The site on this aminoglycoside phosphotransferase domain-containing protein posed a problem of mixed chemistry. Aromatic and aliphatic side chains lay among charged and polar ones, so a binder had to cover nonpolar surface without leaving polar groups buried and unpaired. All structures and binding outcomes described here were computed, not measured.

Target sequence: MEYVEAESFNKYWDRVSEPEQQNVLRQLRNYVSQMRSIKGEFIGGVDSSPCRDGIFDAVWDNYGAGSYGPYASEALFTEGIVQVLRDRVPPNLPEESSDLDSVFFTNEYVLYQTVRELKKMNHSIVFTHGDLHCGNMLVRSDGTVVIVDWGQAGYWPDYWEFYRAMFQVPWRPSWDRMIEKFIPPSYVEYEIIKKVFSYVFN

Starting design, a 71-residue minibinder: GLSPLARSLLRDIRETAKDLSPADQEAIVEALSSKVLKIDQYAGNPKKVAEYREYVLFKAKLKVARVKKAQ

The two are predicted to dock like this:
Amino acid sequence: MEYVEAESFNKYWDRVSEPEQQNVLRQLRNYVSQMRSIKGEFIGGVDSSPCRDGIFDAVWDNYGAGSYGPYASEALFTEGIVQVLRDRVPPNLPEESSDLDSVFFTNEYVLYQTVRELKKMNHSIVFTHGDLHCGNMLVRSDGTVVIVDWGQAGYWPDYWEFYRAMFQVPWRPSWDRMIEKFIPPSYVEYEIIKKVFSYVFN
Amino acid sequence: GLSPLARSLLRDIRETAKDLSPADQEAIVEALSSKVLKIDQYAGNPKKVAEYREYVLFKAKLKVARVKKAQ
């Protein structure tokens, strides 16, 4: 009995009734809550490895040997995001700072200032799966939810789980609304990191 | 009335906020109204217009996100 039959979230969800759907959501909420109760002392992989996920992967193939993290605090992690931007998108700031309107609306300058607001929101560092989607959430025949593929797990600011799940290509219609049912939302943080991603990968 | 550039930007702000209540949509429009009017300073420079639009729409997305957080 080491192997138990399980199917993807999508297949189970689409064939069962609302009470069984609610039971799946309850289990997912409990898993996410349990993970978030595990506090980290650093931001990075569970083995203190560098950040290799999301925007950090974009600069990894420049042959930097783990140049982003681990970070000892959210403040350092936030400056790490600024460093990713500097490494991929050279600053395009005016040499003269007397024209605040010109400086204010350059995309790079606004983005640096906005990213730095993340550390003012006082996020906890928590154990994070980092890859939650329909393919990694299996349901056994008895209705038990099993979360698989922990290869991106680590310690991250508490907005990271929401951002990563929301940033996925939609696995089903209204995937964003589904994520909101079991991951506490971090809407402002998501918009900020999504904007960083668009600059790094554009 | 508003210039074509300002009217277009305002339309896109309303689209960004479309899932919020009508009262919240109007509060965001009002909060960004001075920025909407400033787009005309860049008329004749398509690159500056595009950059300014992107900036204002990013501000709109942040305001929408803050409203959703408060709910």

The binder engaged the target mainly through its third helix. At one end, binder Y42 from helix 2 joined K48, Y52 and Y55 around the target loop residue F105. Binder E54 and F58 met target helices in the middle, and binder A65, R66 and K68 lay against target Y187 and V188 at the other end. Each step made one substitution in the reference, the best design up to that point, and was compared with it.

## Step 1: F58W

Binder F58, midway along the helix 3 interface, rested against target T114 and K195. Replacing it with tryptophan lowered predicted affinity. The binder adopted a different pose, with W58 against target R88, V89, P90 and P91, suggesting that the larger ring did not fit the original site.

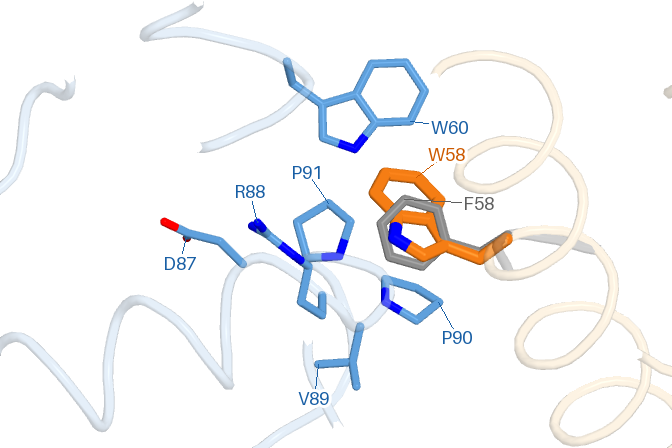
F58W near target R88 to P91, with the old binder laid onto the new pose; the old side chain is gray, the new one orange and target residues blue. Each close-up shows one of several predicted models, with close polar atoms joined by dashes; the text goes by what most predictions agree on, which may be fewer bonds.

## Step 2: E51S

Serine replaced binder E51, which lay early in helix 3 and grazed target N107. Predicted binding was reduced. The pose shifted, S51 met target F104 and F105, and the salt bridge between binder R66 and target E117 disappeared. The longer, charged glutamate may have helped align the helix.

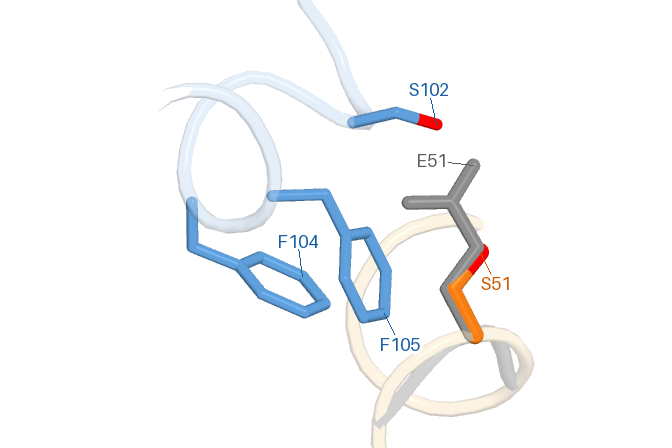
E51S near target F104 and F105, with the old binder laid onto the new pose.

## Step 3: K61Y

Binder K61, in marginal contact with target E191, was changed to tyrosine. The variant had lower predicted affinity and could not be placed reliably on the target. A bulky ring may have been poorly suited to this charged edge of the site.

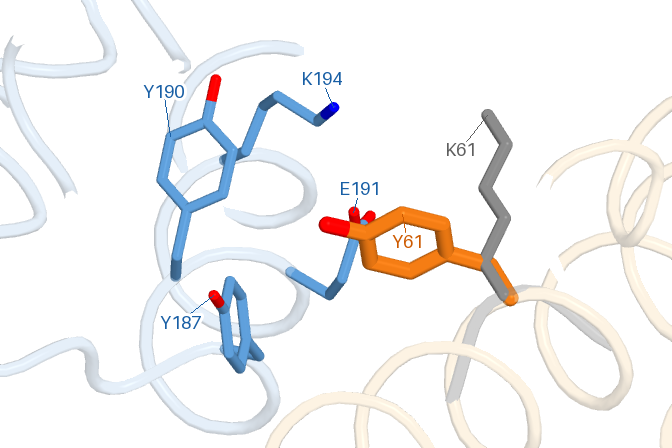
K61Y overlaid on the earlier pose, near target Y187, Y190, E191 and K194.

## Step 4: L62P

Proline was substituted for binder L62, which lightly touched target T114, V188, E191 and I192. Predicted affinity was far lower, and the model settled on no dependable arrangement. Proline lacks the backbone NH needed for helical hydrogen bonding, so it probably distorted the helix that carried most of the interface.

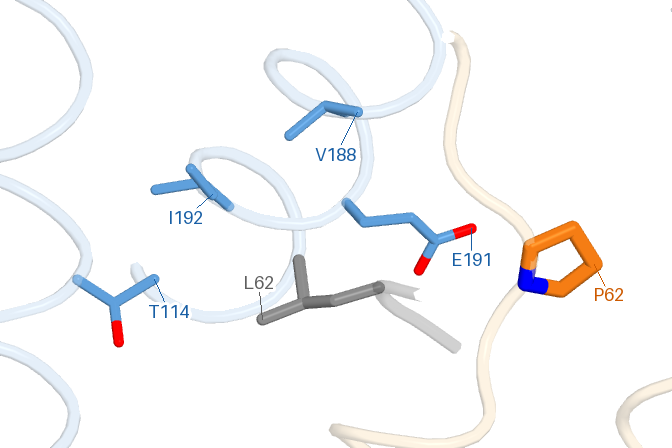
L62P overlaid on the earlier pose, near target T114, V188, E191 and I192.

## Step 5: R66I

Binder R66 formed a salt bridge with target E117 and leaned on V188. With isoleucine there, predicted binding was reduced and the pose was uncertain. The branched side chain lacked arginine's reach and charge and is less favorable in helices, any of which could have contributed.

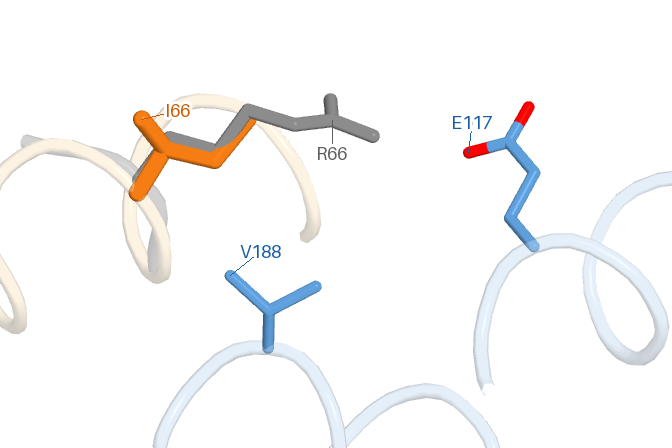
R66I overlaid on the earlier pose, near target E117 and V188.

## Step 6: F58R

Arginine took the place of binder F58, the ring lying against target T114 and K195. This greatly reduced predicted binding, and no reliable complex emerged. A likely cause was the exchange of nonpolar packing for a positive charge beside the target's lysine.

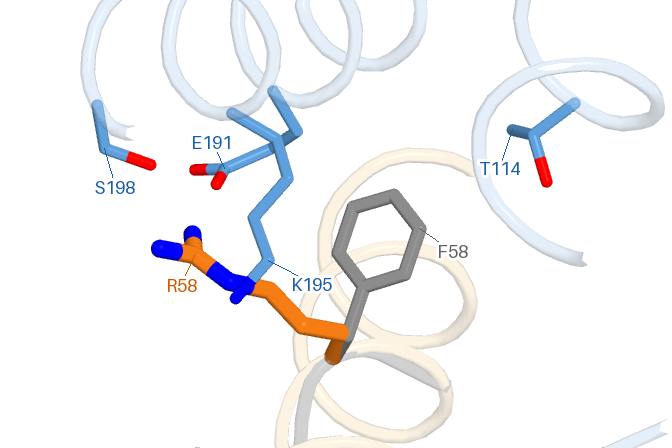
F58R overlaid on the earlier pose, near target T114, E191, K195 and S198.

## Step 7: F58S

The same binder phenylalanine, in contact with target T114 and K195, was changed to serine. Predicted affinity was much lower, and the binder's position was unresolved. Serine was probably too small and polar to cover the threonine methyl group and the hydrocarbon stem of the lysine.

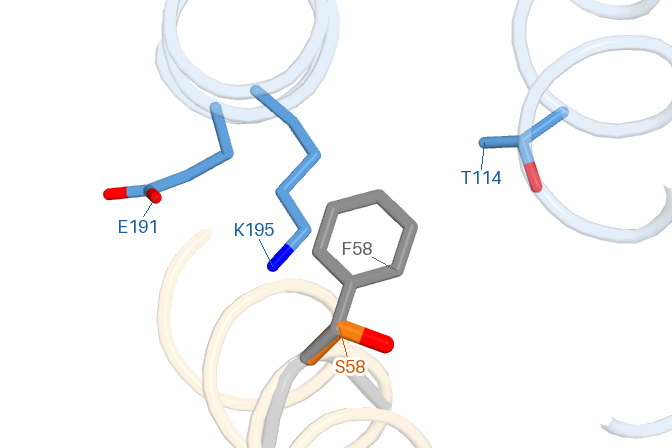
F58S overlaid on the earlier pose, near target T114, E191 and K195.

## Step 8: E54S

Binder E54 made a hydrogen bond to target N107 and lay along K195, forming a salt bridge with it. Substituting serine reduced predicted binding. The binder moved to a different pose in which S54 only brushed target P90. The short, neutral side chain presumably could not link the two original partners.

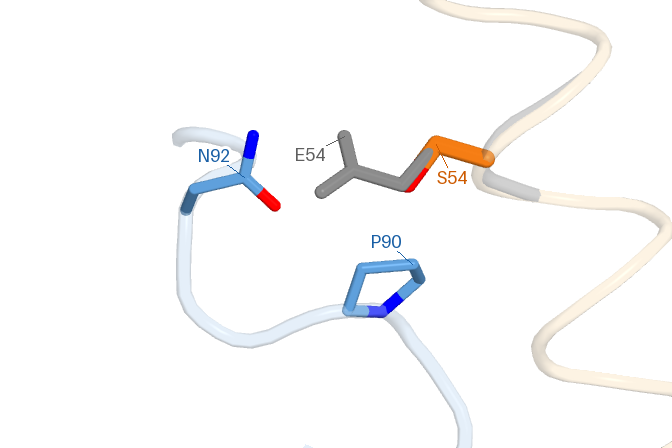
E54S near target P90 and N92, with the old binder laid onto the new pose.

## Step 9: E54R

Arginine reversed the charge of binder E54, the partner of target N107 and K195. The result was lower predicted affinity. In a different pose, R54 rested on target P90 and hydrogen-bonded to the backbone of P91. Both substitutions at this position relocated the binder, suggesting that glutamate's polar contacts helped specify where it sat.

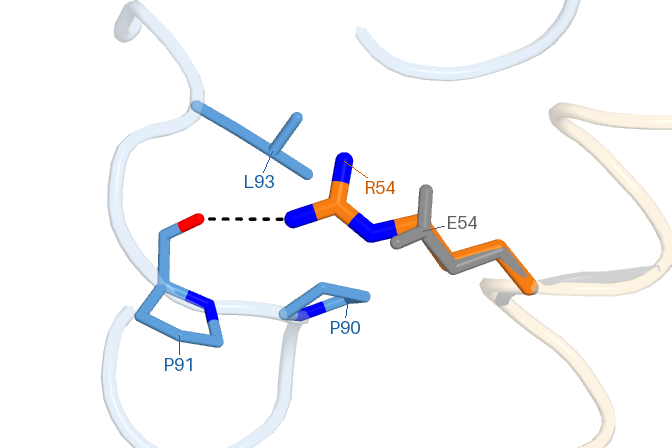
E54R near target P90, P91 and L93, with the old binder laid onto the new pose.

## Step 10: F58H

Histidine offered a smaller, more polar ring in place of binder F58, which contacted target T114 and K195. Predicted binding was sharply reduced, with no trustworthy pose. Together with the tryptophan, arginine and serine results, this implied that both the size and the nonpolar character of phenylalanine mattered.

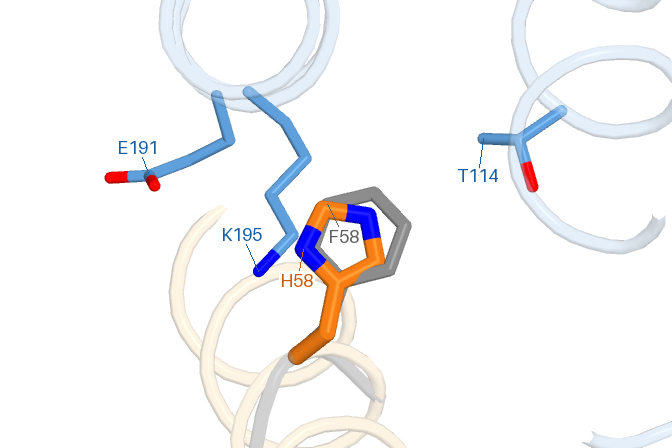
F58H overlaid on the earlier pose, near target T114, E191 and K195.

## Step 11: K68Y

Near the end of helix 3, binder K68 lay against target Y187. Tyrosine at this position gave lower predicted affinity, and its contacts could not be assigned with confidence. Lysine's flexible chain may have fitted along the target ring in a way that a rigid aromatic group could not.

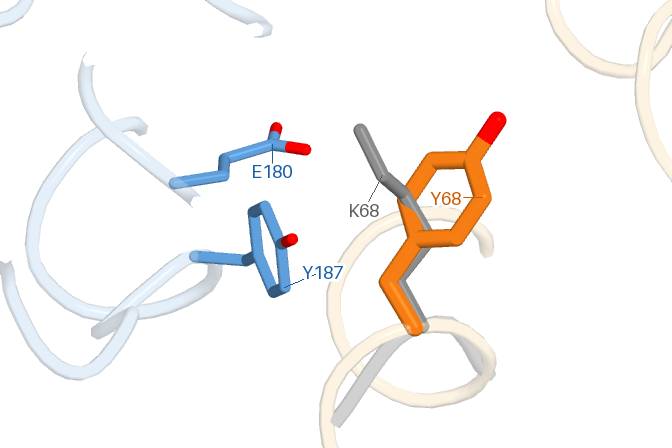
K68Y with target E180 and Y187.

## Step 12: K61Q

Glutamine replaced binder K61, which made only glancing contact with target E191. Predicted binding was improved, and this variant succeeded the starting design as the reference.

Q61 touched target E191 and K195 only lightly. Elsewhere, binder E54 gained a hydrogen bond to target Y199, while binder R66 lost its salt bridge with target E117. Removing a positive charge near target K195 may have helped, but tyrosine had also removed it, so glutamine's slimmer, flexible, polar side chain probably mattered too.

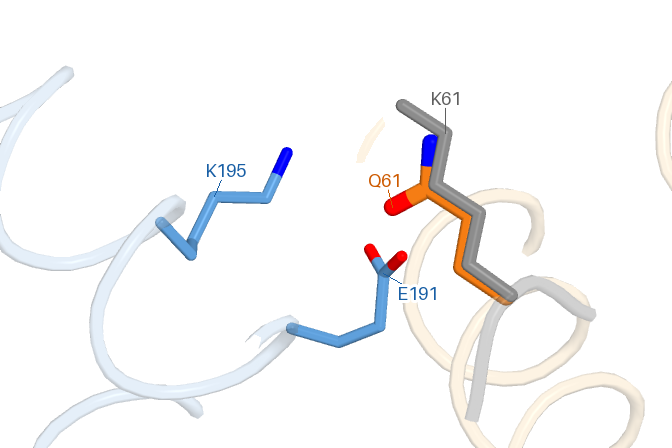
K61Q with target E191 and K195.

## Step 13: E51L

In the reference, now carrying K61Q, binder E51 contacted target F105 and made a backbone hydrogen bond to target N107. Changing it to leucine left predicted affinity far lower and the pose undetermined. Leucine could in principle have kept both contacts, so they did not explain the loss. As with serine, the missing carboxylate may have been responsible.

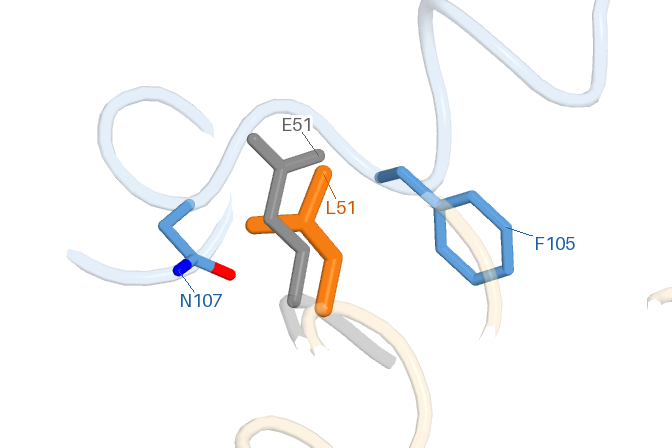
E51L with target F105 and N107.

## Step 14: K68H

Binder K68, still resting on target Y187, was changed to histidine. A large reduction in predicted binding followed, and the modelled placement was unreliable. Neither ring tried here had matched lysine, which suggested a preference for a long, flexible, positively charged side chain.

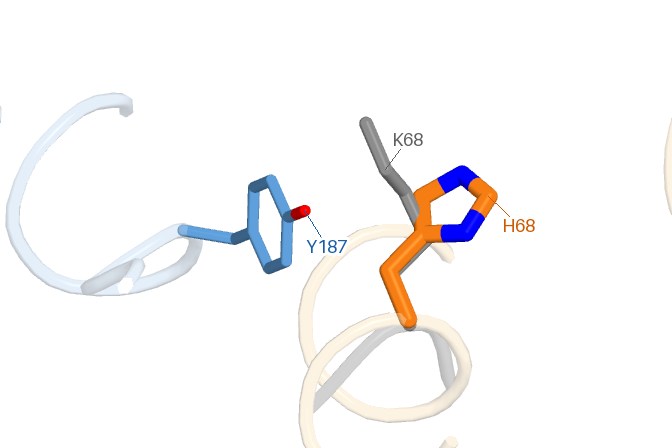
K68H with target Y187.

## Step 15: Y55F

Substituting phenylalanine removed the hydroxyl group of binder Y55, which sat against target V110. Predicted affinity was much lower. F55 still contacted V110, and no hydrogen bond to the target had been assigned to the hydroxyl, so the contacts left this result unexplained.

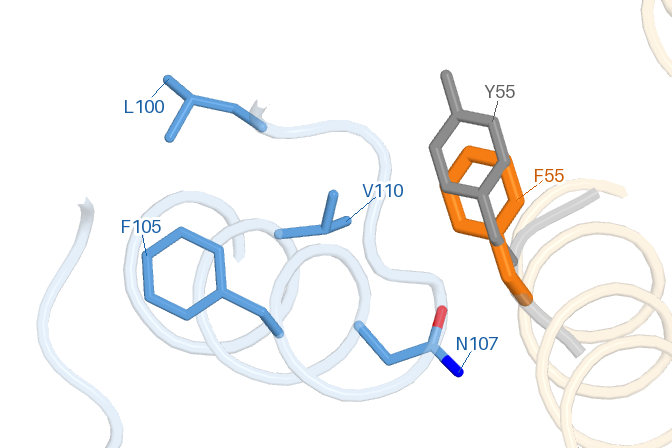
Y55F with target L100, F105, N107 and V110.

## Step 16: L62Y

Tyrosine was introduced at binder L62, which lay just within reach of target T114, V188, E191 and I192. Predicted binding was greatly reduced, and no well-defined pose was found. The space that accommodated leucine was probably too tight for tyrosine. As with proline, leucine's light contacts had not meant that it was easy to replace.

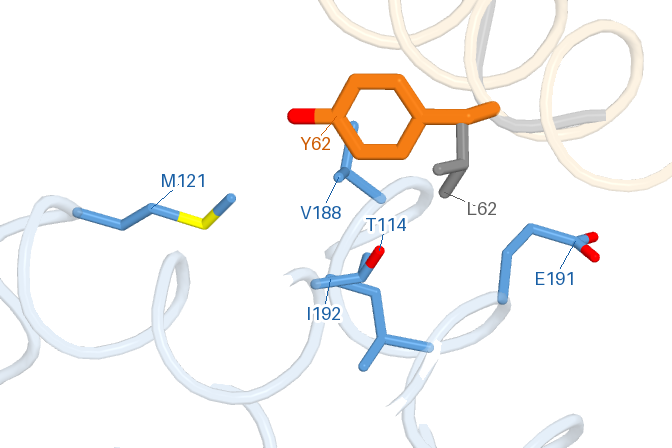
L62Y overlaid on the earlier pose, near target T114, M121, V188, E191 and I192.

## Step 17: F58H

Histidine again replaced binder F58, this time in the K61Q reference, where the ring contacted target L111 as well as T114 and K195. The variant had far lower predicted affinity and no dependable placement. A polar ring appeared ill suited to this patch in either background.

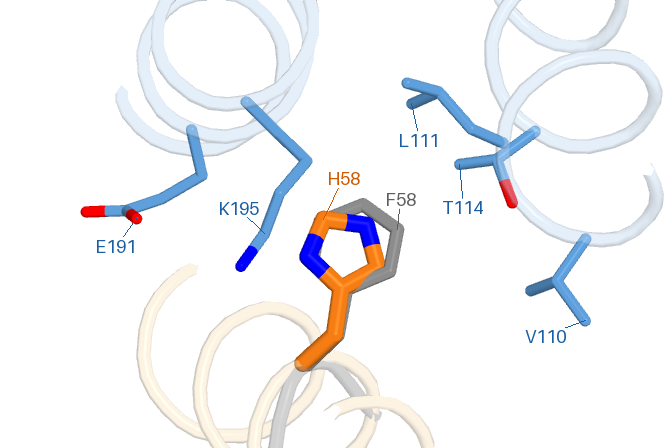
F58H overlaid on the earlier pose, near target L111, T114 and K195.

## Step 18: K69A

Binder K69, near the C-terminus, skimmed target Y187 and V188 and was shortened to alanine. Predicted affinity was far higher, and the variant became the reference. A69 made only slight contact with target Y187, while binder R66 regained close contact with target V188. Removing a long, charged side chain may have let the helix end settle against this nonpolar patch, and alanine also favors helices. The modest change in contacts did not fully account for the size of the gain.

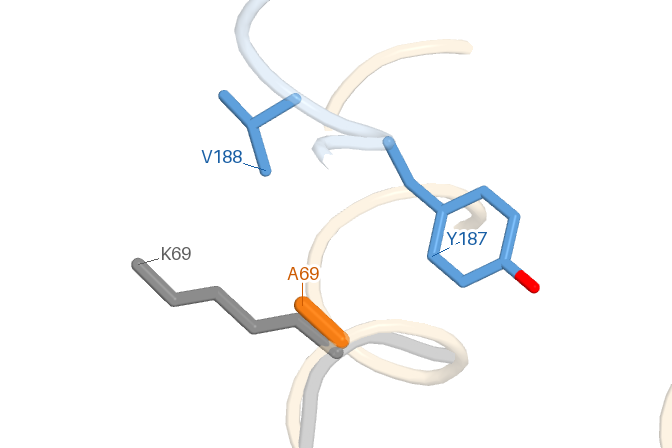
K69A with target Y187 and V188.

## The final design

The best design was K61Q/K69A. Its predicted binding was greatly improved over that of the starting design, and its interface was modelled with confidence.

Final sequence: GLSPLARSLLRDIRETAKDLSPADQEAIVEALSSKVLKIDQYAGNPKKVAEYREYVLFKAQLKVARVKAAQ

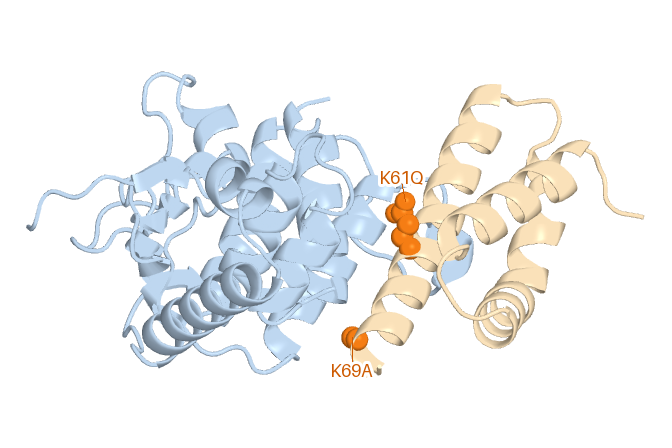
The whole final complex, with the target pale blue, the binder pale orange and the K61Q/K69A side chains as orange spheres.

## What the target favored

The predictions favored an unbroken helix running from target F105 to target Y187 and V188. Its center called for phenylalanine at binder position 58, against target L111, T114 and K195, and leucine nearby at binder position 62. Glutamate was preferred at binder position 54, where it hydrogen-bonded to target N107 and Y199. Toward the target loop, binder E51 and the Y55 that covered target V110 outperformed their replacements. Binder Y42, K48 and Y52 surrounded target F105, and binder A65 met target Y187 and V188, but these four positions were never varied.

Along the rest of the binder helix, the predictions favored glutamine at 61, alanine at 69, and long, flexible, basic side chains at 66 and 68, against target V188 and Y187 respectively. The salt bridge to target E117 appeared dispensable. The changes to avoid, by these predictions, were aromatic rings at binder positions 61, 62 and 68, proline at 62, loss of either glutamate at 51 or 54, loss of the Y55 hydroxyl, and a larger, smaller or more polar residue at 58. Both predicted gains came from replacing a lysine at the edge of the interface with a smaller, neutral residue while leaving the central residues in place.